# Fitting a minibinder to a helix-turn-helix transcriptional regulator

How does a small protein grip a surface made mostly of polar side chains? This site on a helix-turn-helix transcriptional regulator presented lysines, arginines and glutamines, mixed with acidic residues and only a little exposed leucine. Burying such groups costs them their water, and a binder has to repay that cost through packing, hydrogen bonds and charge pairing.

Target sequence: MDPTSTHFHVPIPQDQRDACLGPDGSVAHVSRVIRMIQGRWKLPILFRLYADPALRTLRMKRDLPGISQKMLTQHLRELAHDGLIERIDFAEKPLRVEYRLTEMGQALLPVLIAARSFSTRYSEQDRADDPSRRSLSRSLQSK

Starting binder, 72 residues: GAERVLAILRSRGYHKTAELLEVYMDPEFPISPEEGVYEVRAIVAEDPEYADEQLSEEEWAELYAAAEEADQ

Backbone model:
């Protein structure tokens, strides 16, 4: 019997397991990462930059259909504030500004790839989104 | 300051431009109102979304002057 059939190995020392739930433990840290990438456009922007690491704002807007300039600018400022991207002002006239991933932003990519692999692995075998299962769940919630 | 710039933009129907400036005036990520006007001008000049909101040189000069006024 194989006792370790998990797809991920998390190297948590045995003597530190109880710290996992504390205010500076794994739950808190993973939750912070999730909050950094929440929002409709954060992941699309990040994945666009992973594909082409230095982009002018207008090119990025063109490649993200449906985003307004207001929303793009807002998300870029939030990502930069969180340290995932940086704004590069070439100090030219007319203004030339590009965005690129920081070292932190680059280091996030393996985390996002793992999340994609998780979703891909379980999407073909997952019946949780079956409409008949949703109907059953609603039936069980009625009084 | 920023409130005067926004009032000018809104009073003249430049609503999309005003909304973009509001992004820069977020107190969590403050930049000066002058820097905000500069950033907005550069974006609006190149983005077709703002083709119906092209300010004249005189209007931009007015916004810069309003931005330099002391905030309350």
């Amino acid at each position: 019997m194989d006792p370790t059939s998990t797809h991920f190995h998390v190297p948590i020392p045995q003597d530190q397991r109880d710290a996992c739930l504390g205010p500076d433990g794994s739950v808190a840290h993973v939750s912070r990462v999730i909050r950094m990438i929440q929002g409709r456009w954060k992941l699309p922007i990040l994945f666009r930059l992973y594909a082409d690491p230095a982009l002018r704002t207008l090119r990025m807007k063109r490649d993200l259909p449906g985003i307004s300039q207001k929303m793009l600018t807002q998300h870029l400022r939030e990502l930069a504030h969180d340290g995932l991207i940086e704004r590069i002002d070439f100090a030219e006239k007319p203004l030339r500004v590009e965005y690129r991933l920081t070292e932190m932003g680059q280091a996030l990519l393996p985390v996002l790839i793992a999340a994609r692999s998780f979703s891909t692995r379980y999407s073909e075998q997952d019946r949780a989104d079956d409409p008949s299962r949703r109907s059953l769940s609603r039936s069980l919630q009625s009084k | 300051g920023a409130e005067r710039v926004l009032a000018i933009l809104r009073s003249r129907g430049y609503h999309k431009t005003a909304e973009l400036l509001e992004v820069y005036m977020d107190p969590e990520f403050p930049i000066s109102p002058e820097e905000g006007v500069y950033e907005v001008r550069a974006i609006v000049a190149e983005d077709p979304e703002y083709a119906d909101e092209q300010l004249s040189e005189e209007e931009w000069a007015e916004l810069y002057a309003a931005a330099e006024e002391a905030d309350q």

The binder met the site with its second and third helices and the loops following them. All structures and outcomes here were computed, and none was measured in an experiment. Each candidate was made from, and compared with, the best design so far.

## E49→Q

The binder's loop residue E49 formed a salt bridge with target K61 and a hydrogen bond to the backbone of target Q69. With glutamine there, the candidate was predicted to bind far worse and could not be placed reliably. Glutamine is about the same size, so the missing charge was the likely cause.

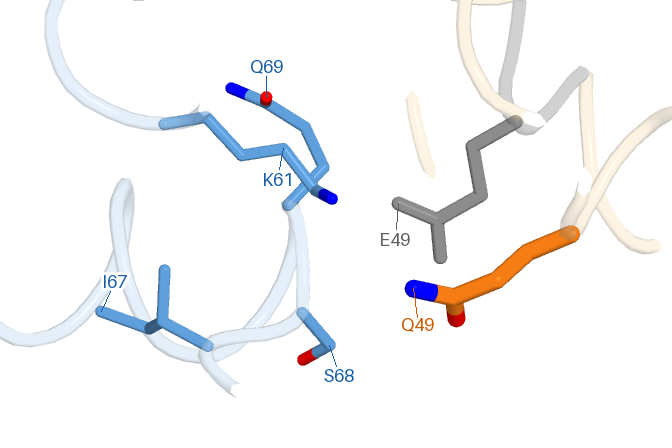
E49→Q, with the old side chain in gray, the new one in orange, and target K61, I67, S68 and Q69 in blue. These views use one predicted model apiece and draw its polar contacts as dashes; a bond that most other predictions lack is treated as absent in the text.

## F29→L and E46→T

Binder F29 lay against target R77, E78 and H81, its backbone hydrogen-bonded to R77, while E46, in another loop, grazed target L58. Mutating both gave a predicted loss. No dependable arrangement emerged, and the two effects could not be separated.

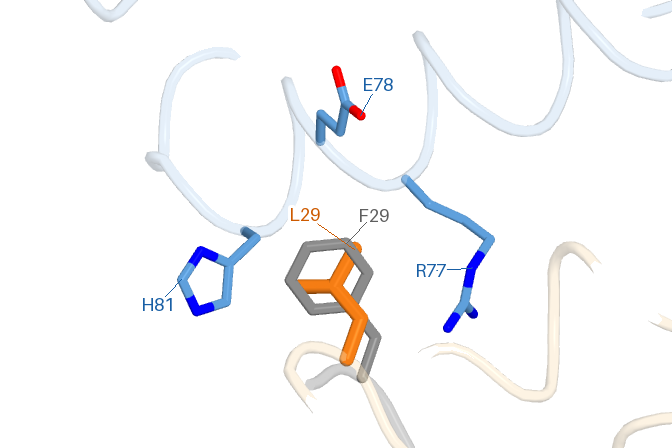
F29→L beside target R77, E78 and H81.

## Y14→H, V23→R, A45→E and E49→D

Binder Y14 and A45 had no lasting target contacts, V23 on helix 2 rested against target K70, T73 and Q74, and E49 held target K61 and Q69. This candidate was predicted to bind much worse. Its position was uncertain, with the bulky arginine and the shortened acid both plausible causes.

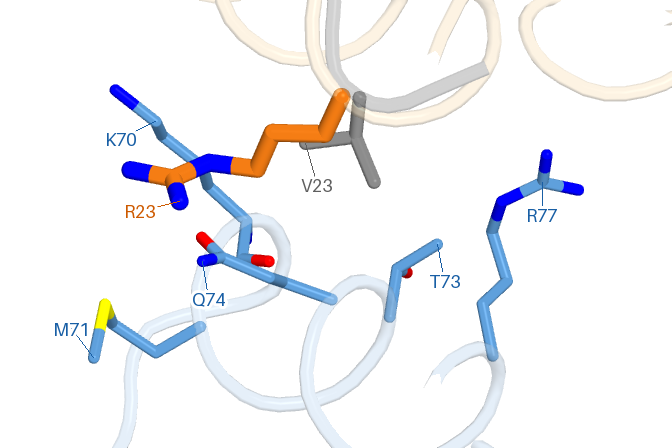
V23→R, overlaid on the earlier design's pose, near target K70, T73, Q74 and R77.

## E28→K and E39→Q

The binder's loop residue E28 brushed target H81, and E39 on helix 3 made a salt bridge with target R87. The pair brought a predicted gain and was carried forward. K28 still only brushed H81, while Q39 hydrogen-bonded to R87. Elsewhere, binder V23 lost target K70, and binder E35 came near the like-charged target D89. These contacts did not explain the gain, and neither mutation could be credited alone.

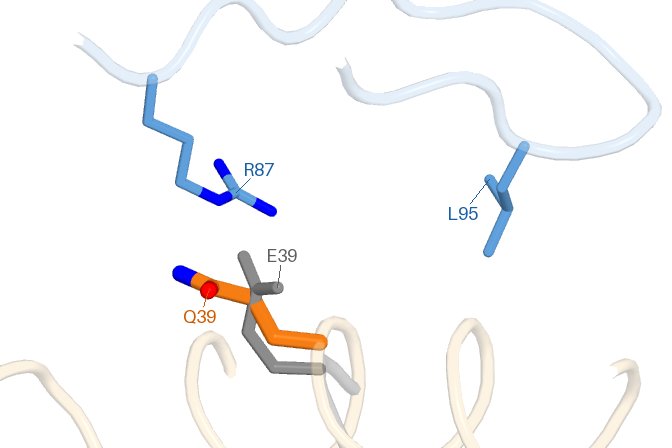
E39→Q with target R87 and L95.

## K28→L

The binder's new K28 made only glancing contact with target H81. Leucine there caused a large predicted loss and left the complex poorly defined. This loop position may prefer a polar residue, though so faint a contact offered no explanation.

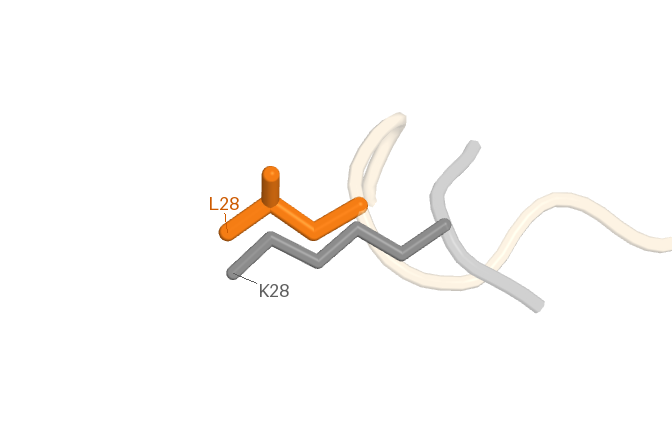
K28→L, with no target residue near enough to draw.

## L20→S

On binder helix 2, L20 sat against target Q69 and T73. The serine candidate was predicted to bind far worse, with no clear binding mode. A small polar side chain probably could not replace leucine's nonpolar packing.

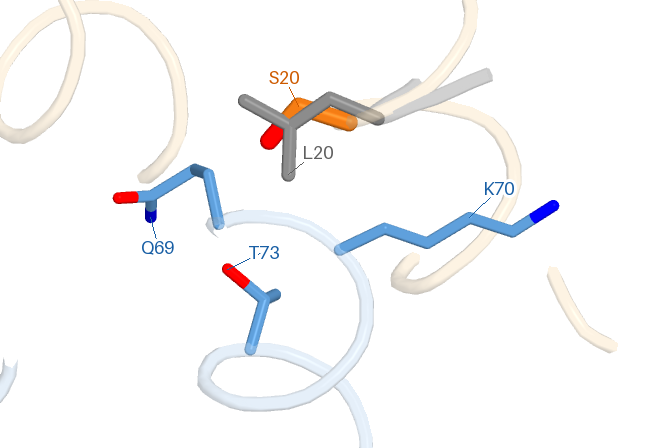
L20→S facing target Q69, K70 and T73.

## E49→V

Binder E49 now touched target S68 as well as K61 and the Q69 backbone. Valine produced a large predicted loss, and no trustworthy complex was found. Like glutamine, it lacks a carboxylate, which again pointed to the salt bridge.

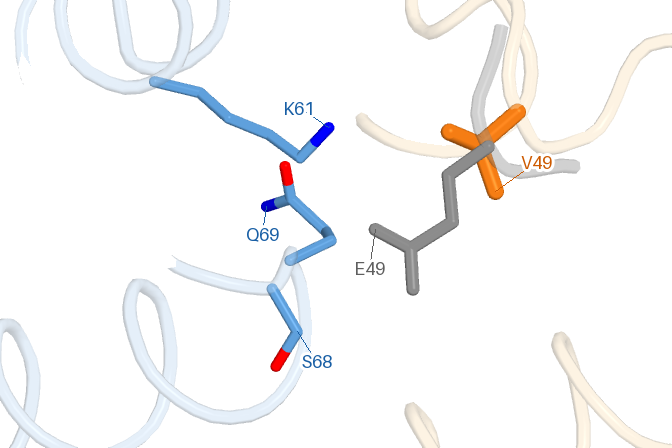
E49→V near target K61, S68 and Q69.

## V23→R

Binder V23 contacted target T73 and Q74, with a backbone hydrogen bond to target R77. Arginine, this time alone, was predicted to bind much worse. The binder had no settled position, plausibly because a long cation fitted badly near target K70 and R77.

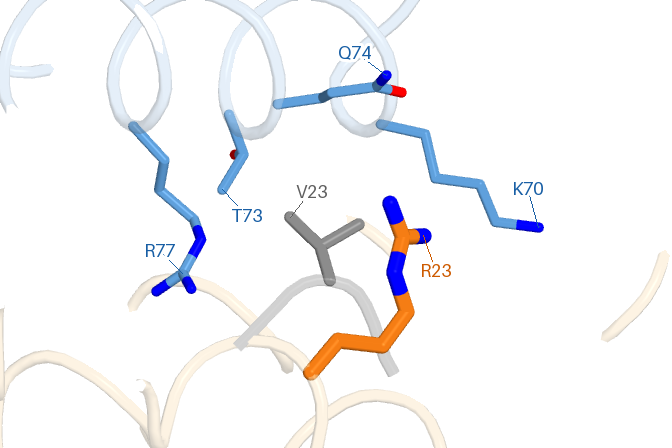
V23→R among target K70, T73, Q74 and R77.

## P48→K

Binder P48 made no persistent contact, but lay in the loop between D47 and E49, both paired with target K61. Lysine led to a large predicted loss and an uncertain placement. Direct contacts could not account for this. Perhaps proline shaped the loop, or the added cation competed for the neighboring acids.

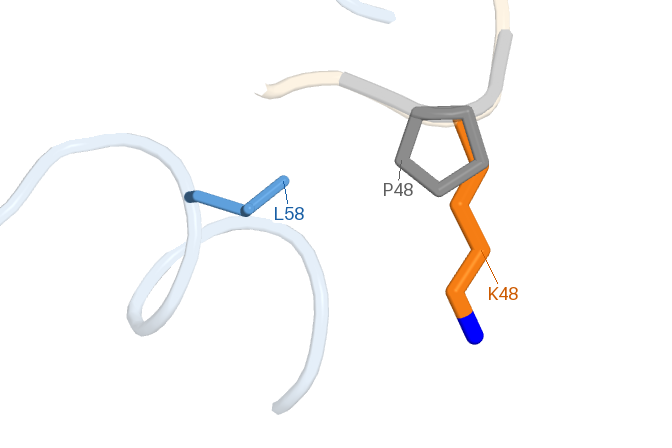
P48→K, superimposed on the earlier design's pose, with target L58.

## V23→F, Y24→N, Y38→L and I43→Q

On binder helix 2, V23 and Y24 together covered target T73, Q74 and R77. On helix 3, Y38 met target L95 and I43 met target Q69. The combination was predicted to bind far worse.

The binder shifted: F23 lay against K70 and T73 of the target, N24 made only a backbone hydrogen bond to R77, and L38 hardly reached L95. Q43 hydrogen-bonded to Q69 and T73, and binder D47 to Q69, but binder F29 lost much of its hold. The new polar bonds apparently did not repay the lost packing.

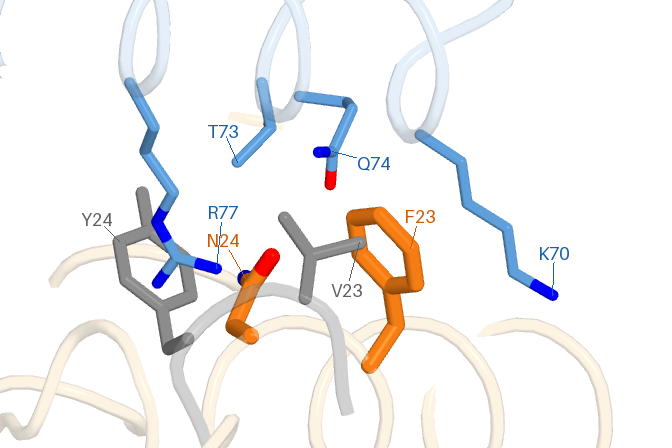
V23→F and Y24→N against target K70, T73, Q74 and R77.

## E35→Y

E35, on binder helix 3, sat close to another acid, target D89. Substituting tyrosine gave a large predicted loss. Y35 removed the like-charge pairing and hydrogen-bonded to target R87, so the contacts left this outcome unexplained.

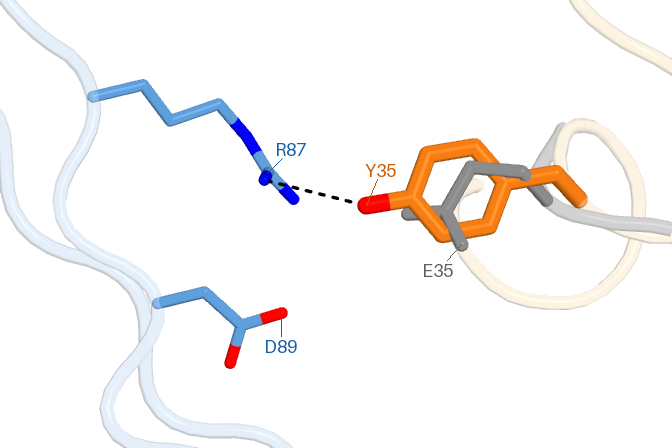
E35→Y beside target R87 and D89.

## L20→F

Binder L20 still rested on target Q69 and T73. With phenylalanine, the candidate was predicted to bind worse. The ring kept both partners, but binder V23 lost its backbone hydrogen bond to target R77. The loss was milder than with serine, suggesting that both nonpolar character and size mattered here.

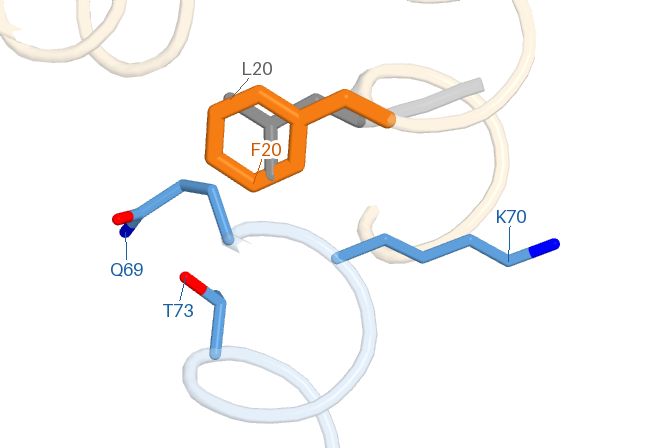
L20→F with target Q69, K70 and T73.

## F29→I

The binder's F29 lay across target R77, E78 and H81. Isoleucine was predicted to bind better and joined K28 and Q39 in the best design so far. It kept those partners and the backbone hydrogen bond to R77.

Binder K28 gained a backbone hydrogen bond to H81, and V23 regained target K70 while losing its bond to R77. Binder Y38 slipped off target L95, and one acid pairing (binder E35, target D89) gave way to another (binder D26, target E78). Isoleucine's β-branched shape may have seated the loop better. Leucine, its isomer, had been tried only alongside E46→T.

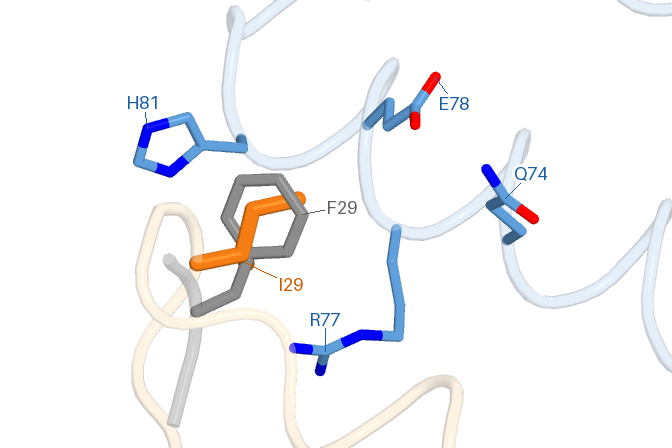
F29→I next to target Q74, R77, E78 and H81.

## E22→K, V23→L, A42→L and I43→E

On binder helix 2, E22 skimmed target K70, and V23 contacted target K70, T73 and Q74. On helix 3, A42 touched target L95 and I43 touched target Q69. The result was a large predicted loss, without a well-defined complex. Crowding or misplaced charge could have contributed, but no mutation was isolated.

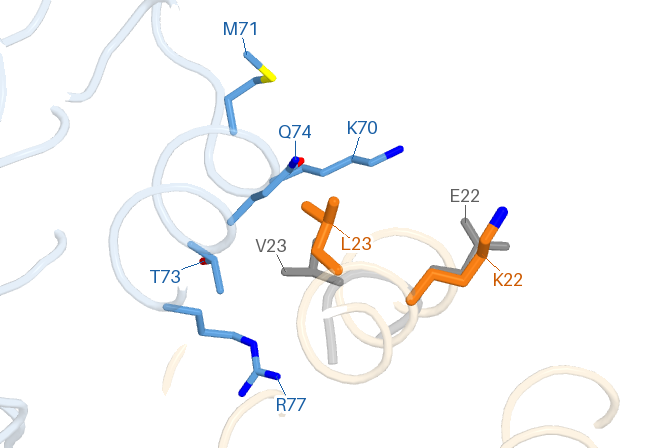
V23→L and E22→K, laid over the earlier design's pose, near target K70, T73, Q74 and R77.

## Y24→E

Y24 on binder helix 2 leaned on target T73 and R77. Glutamate was predicted to bind far worse, and the interface could not be resolved. Although an acid can pair with arginine, the ring's broad surface was probably worth more.

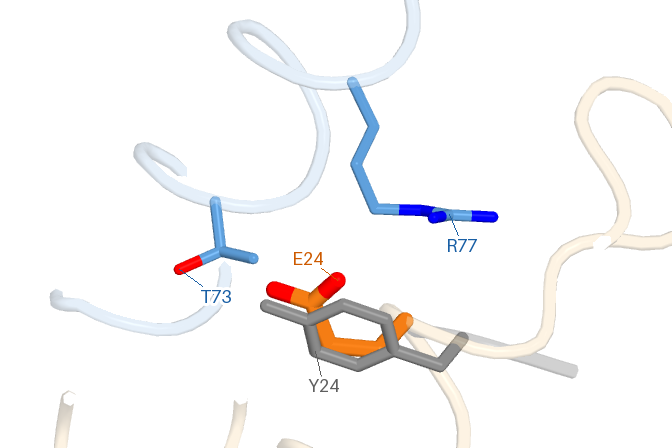
Y24→E, overlaid on the earlier design's pose, with target T73 and R77.

## E19→D, I31→V, A42→G and I43→L

Binder E19 on helix 2 and I31 in a loop grazed target K70 and R77, respectively, while A42 met target L95 and I43 met target Q69. Together the mutations yielded a predicted gain and were kept.

D19 and V31 stayed marginal and G42 scarcely reached L95, but L43 spread across target T57, Q69 and T73. Binder D47 added a hydrogen bond to Q69, E49 picked up target S68, and D26 no longer sat near target E78. Leucine's wider packing was a plausible reason, although it was never tested alone.

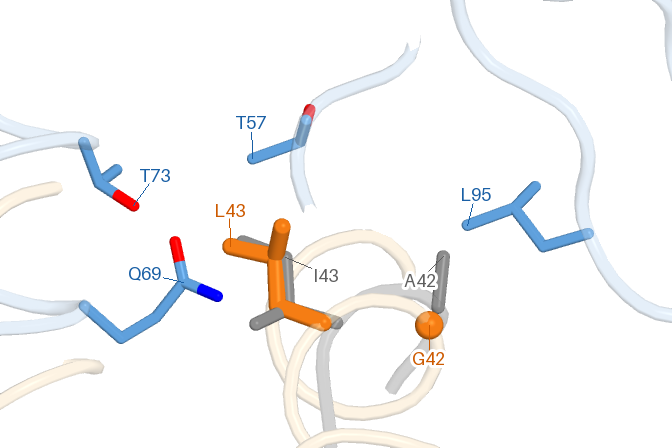
I43→L and A42→G with target T57, Q69, T73 and L95.

## The resulting design and what the target wants

That last candidate was the best overall and was predicted to bind far better than the start. It carried E19→D, E28→K, F29→I, I31→V, E39→Q, A42→G and I43→L.

Final sequence: GAERVLAILRSRGYHKTADLLEVYMDPKIPVSPEEGVYQVRGLVAEDPEYADEQLSEEEWAELYAAAEEADQ

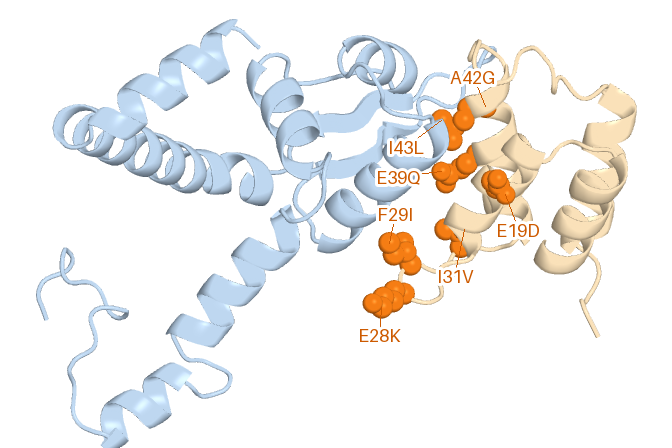
The final complex, with the target in pale blue, the binder in pale orange and side chains changed from the start as orange spheres.

Despite the site's polarity, the predictions favored well-fitted hydrophobic and aromatic side chains along the target helix running from Q69 to H81. On the binder, that meant leucine at 20, compact valine at 23, tyrosine at 24, isoleucine at 29 and an aliphatic residue such as leucine at 43.

Around this core, they favored an acidic binder loop, with D47 and E49 paired to target K61, P48 between them and Y50 against target Q69. In the final model, binder Q39 also hydrogen-bonded to target R87, and Y38 engaged target D89 and L95.

The predictions argued against removing the charge at binder position 49, shrinking or enlarging L20, and placing arginine at 23 or glutamate at 24. They also disfavored leucine at 28, tyrosine at 35 and lysine at 48, so a residue with few useful contacts was not necessarily free to change.